Mutating a minibinder against an archaeal RNA pyrophosphohydrolase

The target is an RNA pyrophosphohydrolase from Archaea, or possibly one domain of it.

Target sequence: MKKDLKYRKGVFIVTFARTSNGVEYLLLKRKLHWTGWEFPKGGIEKGEDTEKAVKRELKEETGLTPIRVRSMYVRGKYDYPKVFKDRPGIKGMQWKLFMAEVKKTDKIKLDSREHVGFKWVDFKTAKELVKFKEKKDSLKAIQSHLRAWDFILIRK

Starting binder sequence: MKEELKEVLKEMEEKGLDMFDVLYFVNALEWILPEYKKNPKEKKKLSKYVKKQKKKIFKAISEGNYYTKEQVEKIIKKLKKYLKELLKNS

All structures and binding effects described here are computed, and none is measured.

When introduced into the starting binder, E35Y is predicted to impair binding severely. The binder's Glu35, in helix 2, has no steady contact with the target, yet with tyrosine there the complex cannot be modelled reliably. The contacts do not explain this loss. The starting binder remains the current lead.

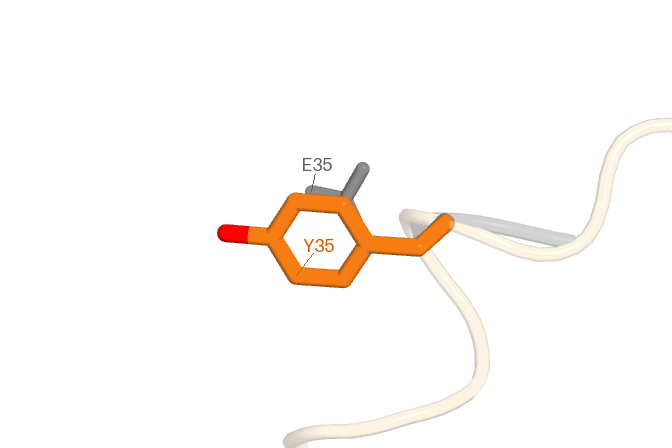
E35Y is overlaid on the earlier pose, with the old side chain gray and the new one orange; target residues, blue in these close-ups, are too distant to appear. Here and below, any dashes link polar atoms that lie close in one sampled model; the discussion ignores those that don't recur across predictions.

The F20Y+S62D variant probably binds far less strongly. In the lead, Phe20 of helix 2 rests against the target's Asp137, Lys140 and Ala141 and makes a backbone hydrogen bond to Ser144. Ser62, in binder helix 3, hydrogen bonds to the backbone of the target's Arg75. The variant has no dependable pose, and either mutation could be responsible.

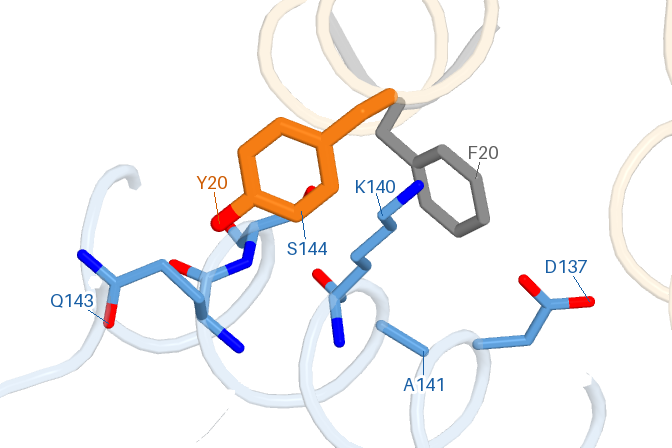
F20Y is overlaid on the earlier pose beside target Asp137, Lys140, Ala141 and Ser144.

F20Y alone renders the binder much less potent in the prediction, again leaving its placement uncertain. Tyrosine adds only a hydroxyl to the ring, so the site formed by the target's Asp137, Lys140 and Ala141 may lack room for that group or a partner for it. This mutation suffices to explain the preceding loss, leaving the effect of S62D unknown.

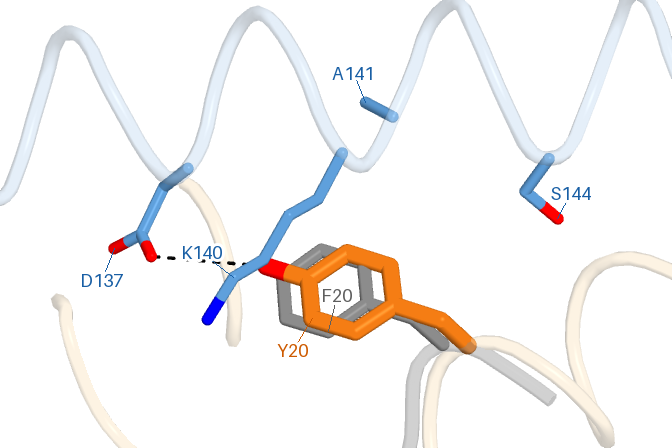
F20Y is shown with target Asp137, Lys140, Ala141 and Ser144.

Consider E4D+D21E. It is predicted to hurt binding badly. The binder's Glu4, in helix 1, lies against the target's Phe151 and Arg155, while its Asp21, in helix 2, forms a salt bridge with Arg147. No credible complex emerges after the exchange. Both charges are conserved, so side-chain length may matter at one or both positions.

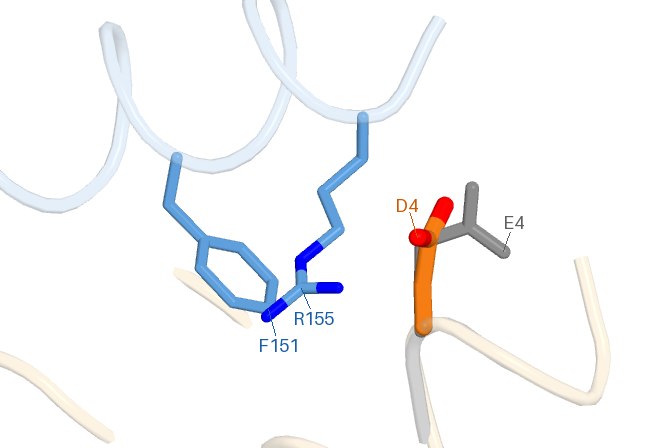
E4D is shown with target Phe151 and Arg155.

Judged against the current lead, the Y24F+I61K variant's predicted hold on the target is far looser. The binder's Tyr24, in helix 2, covers the target's Arg147 and Ala148, and its Ile61, in helix 3, meets Val74. The variant cannot be placed with confidence. Putting a charge against valine is a plausible cause, though the lost tyrosine hydroxyl may also count.

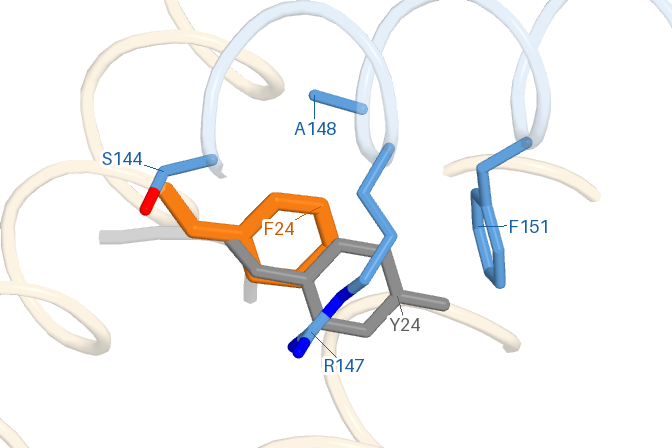
Y24F is shown with target Ser144, Arg147, Ala148 and Phe151.

Once V8A+N27Y+W31M+K51E is made, the modelled interaction is greatly strengthened. In binder helix 2, Asn27 only grazes the target's Ser144, His145 and Ala148, whereas Tyr27 settles against His145. The binder's Trp31 rests only on the target's Ile152, but Met31 also reaches His145, Ala148 and Trp149. A flexible methionine may follow this largely nonpolar surface better than a rigid indole.

In binder helix 1, Ala8 gives up the valine's contact with the target's Phe151. Leu5 picks that ring up, while Glu7 leaves it and both Glu4 and Glu7 leave the target's Arg155. The binder's Glu35 gains a salt bridge to Arg155, and its Tyr66 a hydrogen bond to the target's Lys133. Binder position 51 has no steady contact before or after. No mutation can be credited separately, and all four pass into the new lead.

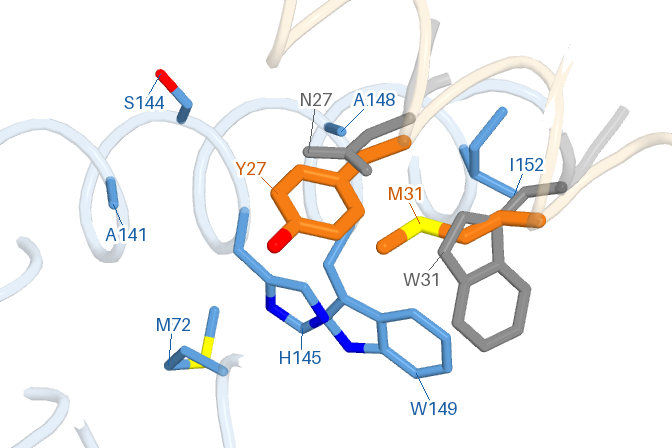
W31M and N27Y are shown with target Ser144, His145, Ala148, Trp149 and Ile152.

When introduced into this lead, L5V+I61E is expected to impair binding sharply, and no reliable pose is found. Shortening the binder's Leu5 may withdraw it from the target's Phe151. Its Ile61 now only brushes the target's Val74 and Asp137, but glutamate would put a charge near a nonpolar group and another acid. Both charged replacements at 61 thus accompany losses, although neither is tested alone.

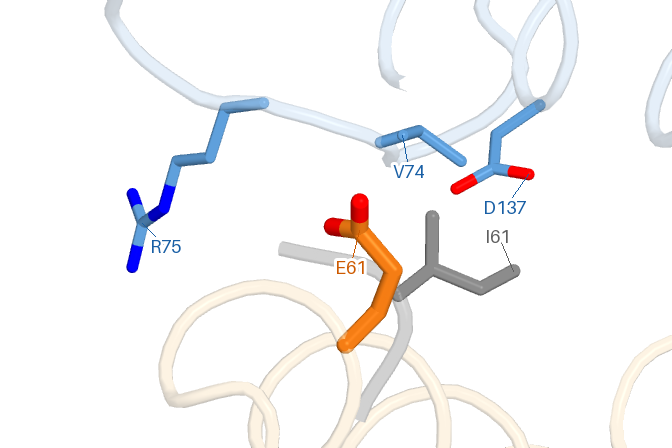
I61E is shown with target Val74, Arg75 and Asp137.

The L23Y variant probably binds much less strongly. Leu23, in binder helix 2, fits against the target's Ala141 and Ser144, and with tyrosine the docking becomes uncertain. Such small residues let the helices approach closely, which may leave no space for a bulky ring with a polar tip.

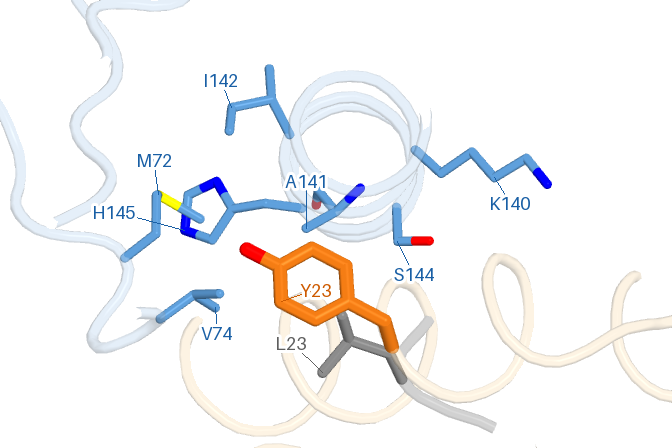
L23Y is overlaid on the earlier pose among target Met72, Val74, Ala141, Ser144 and His145.

Y24V+A28Q renders the binder far less potent by computation, with no trustworthy binding geometry. Valine at binder position 24 probably cannot span the target's Arg147 and Ala148 as tyrosine does. The binder's Ala28, a turn along helix 2, lightly touches the target's Ala148 and Ile152, where a longer, polar glutamine may fit poorly. The two effects cannot be separated.

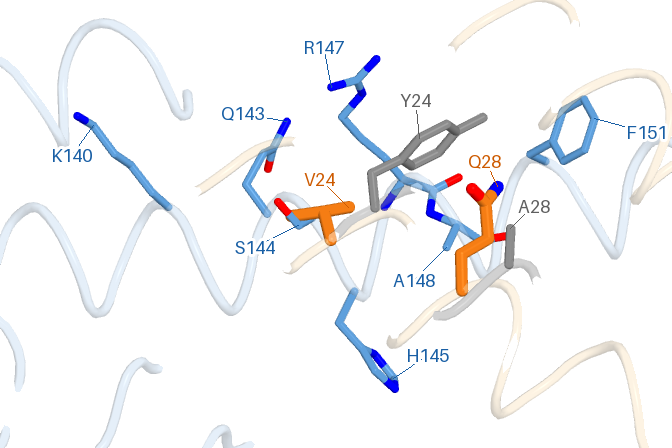
Y24V and A28Q are overlaid on the earlier pose near target Ser144, Arg147, Ala148 and Phe151.

Consider E11Q. It is predicted to help binding. Neither glutamate nor glutamine at this position in binder helix 1 touches the target steadily, so contacts offer no explanation. Removing a negative charge might act indirectly, through the binder's own helix. E11Q joins the current lead.

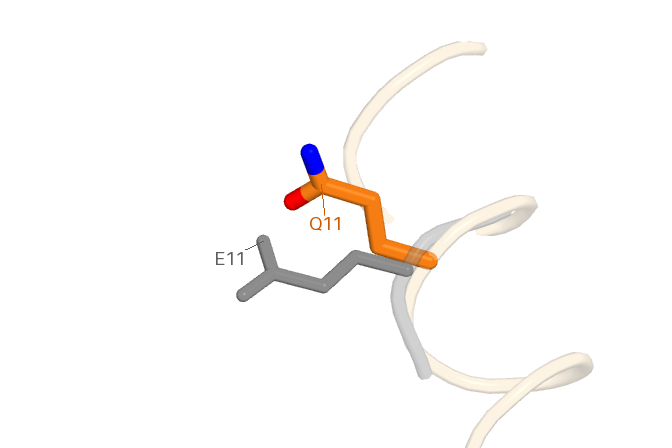
E11Q is shown with no target residue near enough to draw.

Judged against the current lead, the F20D+Y24D+Y27S+I32Q variant's computed hold is much looser, and its pose is unresolved. Binder helix 2 loses the rings that meet the target's Asp137, Lys140 and Ala141 (Phe20), Arg147 and Ala148 (Tyr24), and His145 (Tyr27). It also loses Ile32, which in this lead touches the target's Arg155. The polar replacements presumably bury too little nonpolar surface, and the binder's Asp20 may be repelled by the target's Asp137.

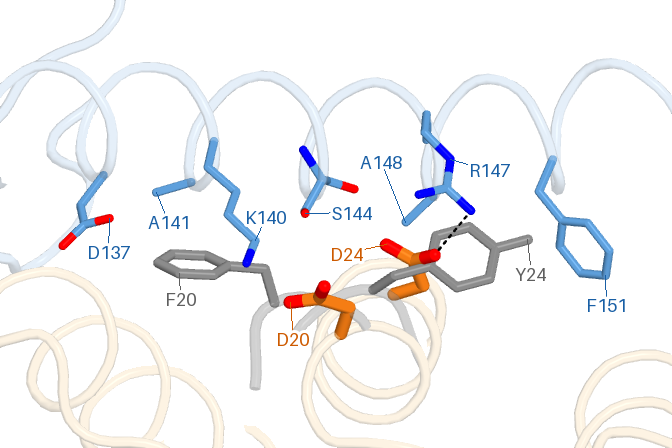
Y24D and F20D are shown with target Asp137, Lys140, Ala141, Arg147 and Ala148.

Once M12K+Y24D is made, the predicted interaction is severely undermined, with no convincing complex. Met12, in binder helix 1, only skims the target's Arg147, and lysine would bring a like charge near it. Aspartate at binder position 24 could in principle pair with that arginine, but it gives up the ring covering Arg147 and Ala148. Either mutation may contribute.

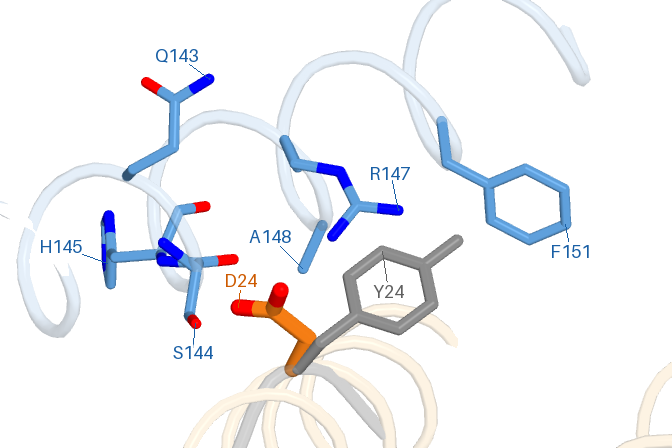
Y24D is overlaid on the earlier pose near target Ser144, Arg147, Ala148 and Phe151.

When introduced into the lead, M12I+A28L+I32K+E35P is predicted to impair binding heavily, although some contacts grow. The binder's Leu28 presses on the target's Ala148, Phe151 and Ile152, its Glu4 regains Arg155, and its Tyr27 adds Ser144. Ile12, like the methionine it replaces, scarcely reaches the target's Arg147. Binder position 32 shifts from the target's Arg155 to Ile152 on becoming lysine, Pro35 forfeits the glutamate's salt bridges to Arg155 and Lys156, and the binder's Leu87 leaves Phe151 and Arg155. The lost charge pairing and proline's tendency to disrupt helices may outweigh the added packing.

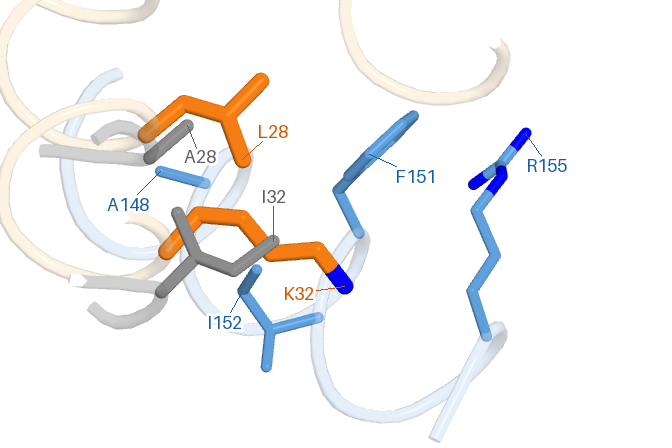
A28L and I32K are shown with target Ala148, Phe151, Ile152 and Arg155.

The Y27K+A28L+E35Y+F58W variant probably binds far less strongly, and cannot be positioned reliably. It removes the binder ring that meets the target's His145, enlarges the binder's Ala28 and removes the acid paired with the target's Arg155 and Lys156. In binder helix 3, tryptophan may also crowd the site where Phe58 meets the target's Met72, Tyr73 and Val74. E35Y is already harmful alone in the starting binder, so little can be concluded about the others.

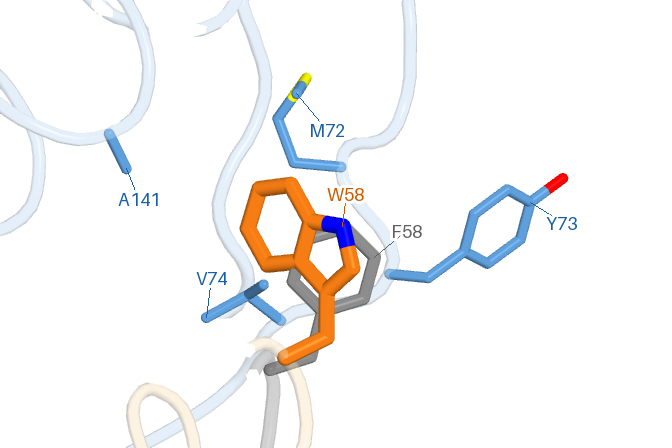
F58W is shown with target Met72, Tyr73, Val74 and Ala141.

F20Y+L23E renders the binder much less potent in the model, which yields no settled pose. The unfavorable hydroxyl returns near the target's Asp137, Lys140 and Ala141, while a charge replaces the leucine lying against Ala141 and Ser144. Burying glutamate there is probably costly, but F20Y could account for the result by itself.

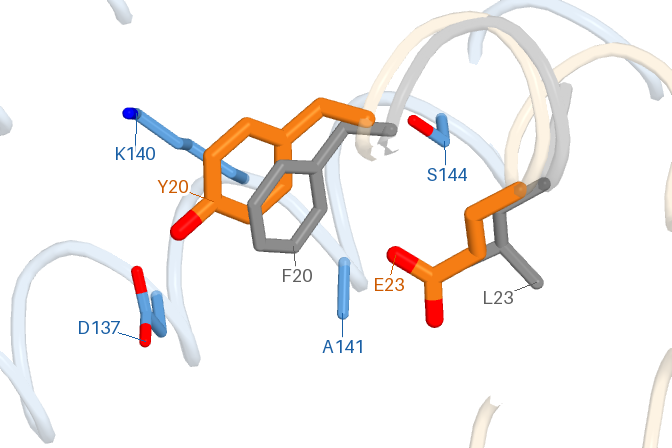
F20Y and L23E are overlaid on the earlier pose beside target Asp137, Lys140, Ala141 and Ser144.

Consider A8V+F58L. It is predicted to help binding. Restoring the binder's Val8 recovers the contact with the target's Phe151 that alanine lacks. Leu58 keeps only the target's Val74, releasing Met72 and Tyr73, so a ring appears dispensable there. Elsewhere, the binder's Glu7 replaces Leu5 on Phe151, its Glu4 reaches Arg155, and its Tyr27 adds Ser144, while its Ile32 and Glu35 lose their links to Arg155. Better seating of helix 1 may underlie the gain, though neither mutation is isolated. Both enter the current lead.

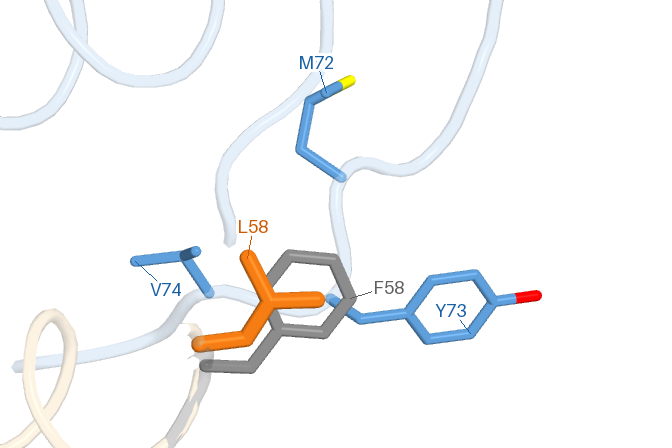
F58L is shown with target Met72, Tyr73 and Val74.

Judged against the current lead, the E4K variant's predicted hold is neither appreciably firmer nor looser. The binder's Glu4 lies against the target's Phe151 and Arg155. Lys4 instead rests on Phe151 and Ile152 and hydrogen bonds to the backbone of Phe151 and Ile154. One set of contacts seems to compensate for the other, suggesting that a long side chain of either charge serves here. The mutation is not retained.

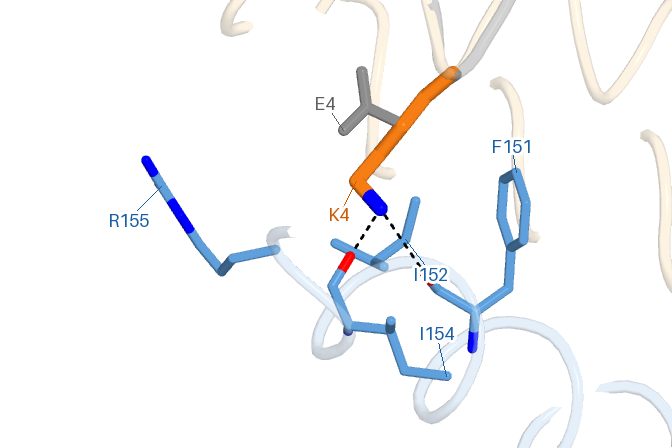
E4K is shown with target Phe151, Ile152, Ile154 and Arg155.

The best design overall therefore carries E11Q+N27Y+W31M+K51E+F58L, with Val8 restored. Its interface is modelled with confidence, and it is predicted to bind far better than the starting binder.

Final binder sequence: MKEELKEVLKQMEEKGLDMFDVLYFVYALEMILPEYKKNPKEKKKLSKYVEKQKKKILKAISEGNYYTKEQVEKIIKKLKKYLKELLKNS

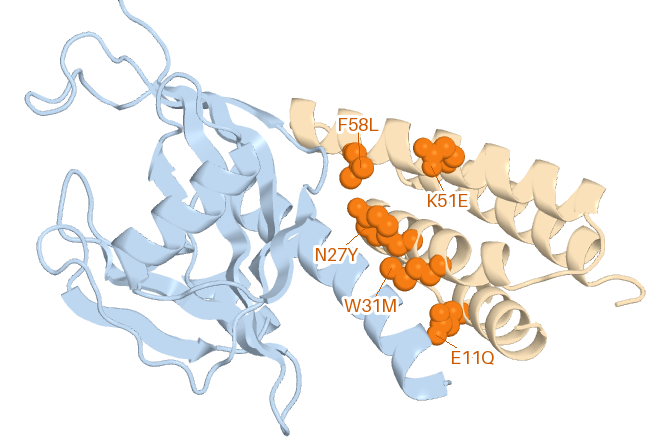
The final complex shows the target in pale blue and the binder in pale orange, with side chains that differ from the start as orange spheres.

The predictions favor a binder whose helix 2 lays nonpolar and aromatic side chains along the target's helical surface from Asp137 to Ile152. Phenylalanine at binder position 20 and leucine at 23 suit the area around the target's Ala141, and tyrosine at either is strongly disfavored. The binder's Tyr24 covers Arg147 and Ala148, with its Asp21 supplying a salt bridge to Arg147. Tyr27 against the target's His145, and Met31 across His145, Ala148, Trp149 and Ile152, arrive together in the largest predicted gain, and the binder's Ile32 adds packing on Ile152.

On one flank, the target's Phe151 and Arg155 accept the binder's Val8, Glu7 and a long side chain at position 4, with neutral glutamine preferred over glutamate at 11. On the other, the target's Val74 takes the aliphatic Leu58 and Ile61. The binder's Ser62 hydrogen bonds to the backbone of Arg75, while its Gly64 and Tyr66 bond to Lys133 and Asp137 respectively. The predictions argue against tyrosine at binder position 35. On the weaker evidence of combined mutations, they also discourage charges at 20, 23, 24 and 61, enlarging Ala28, and proline within helix 2.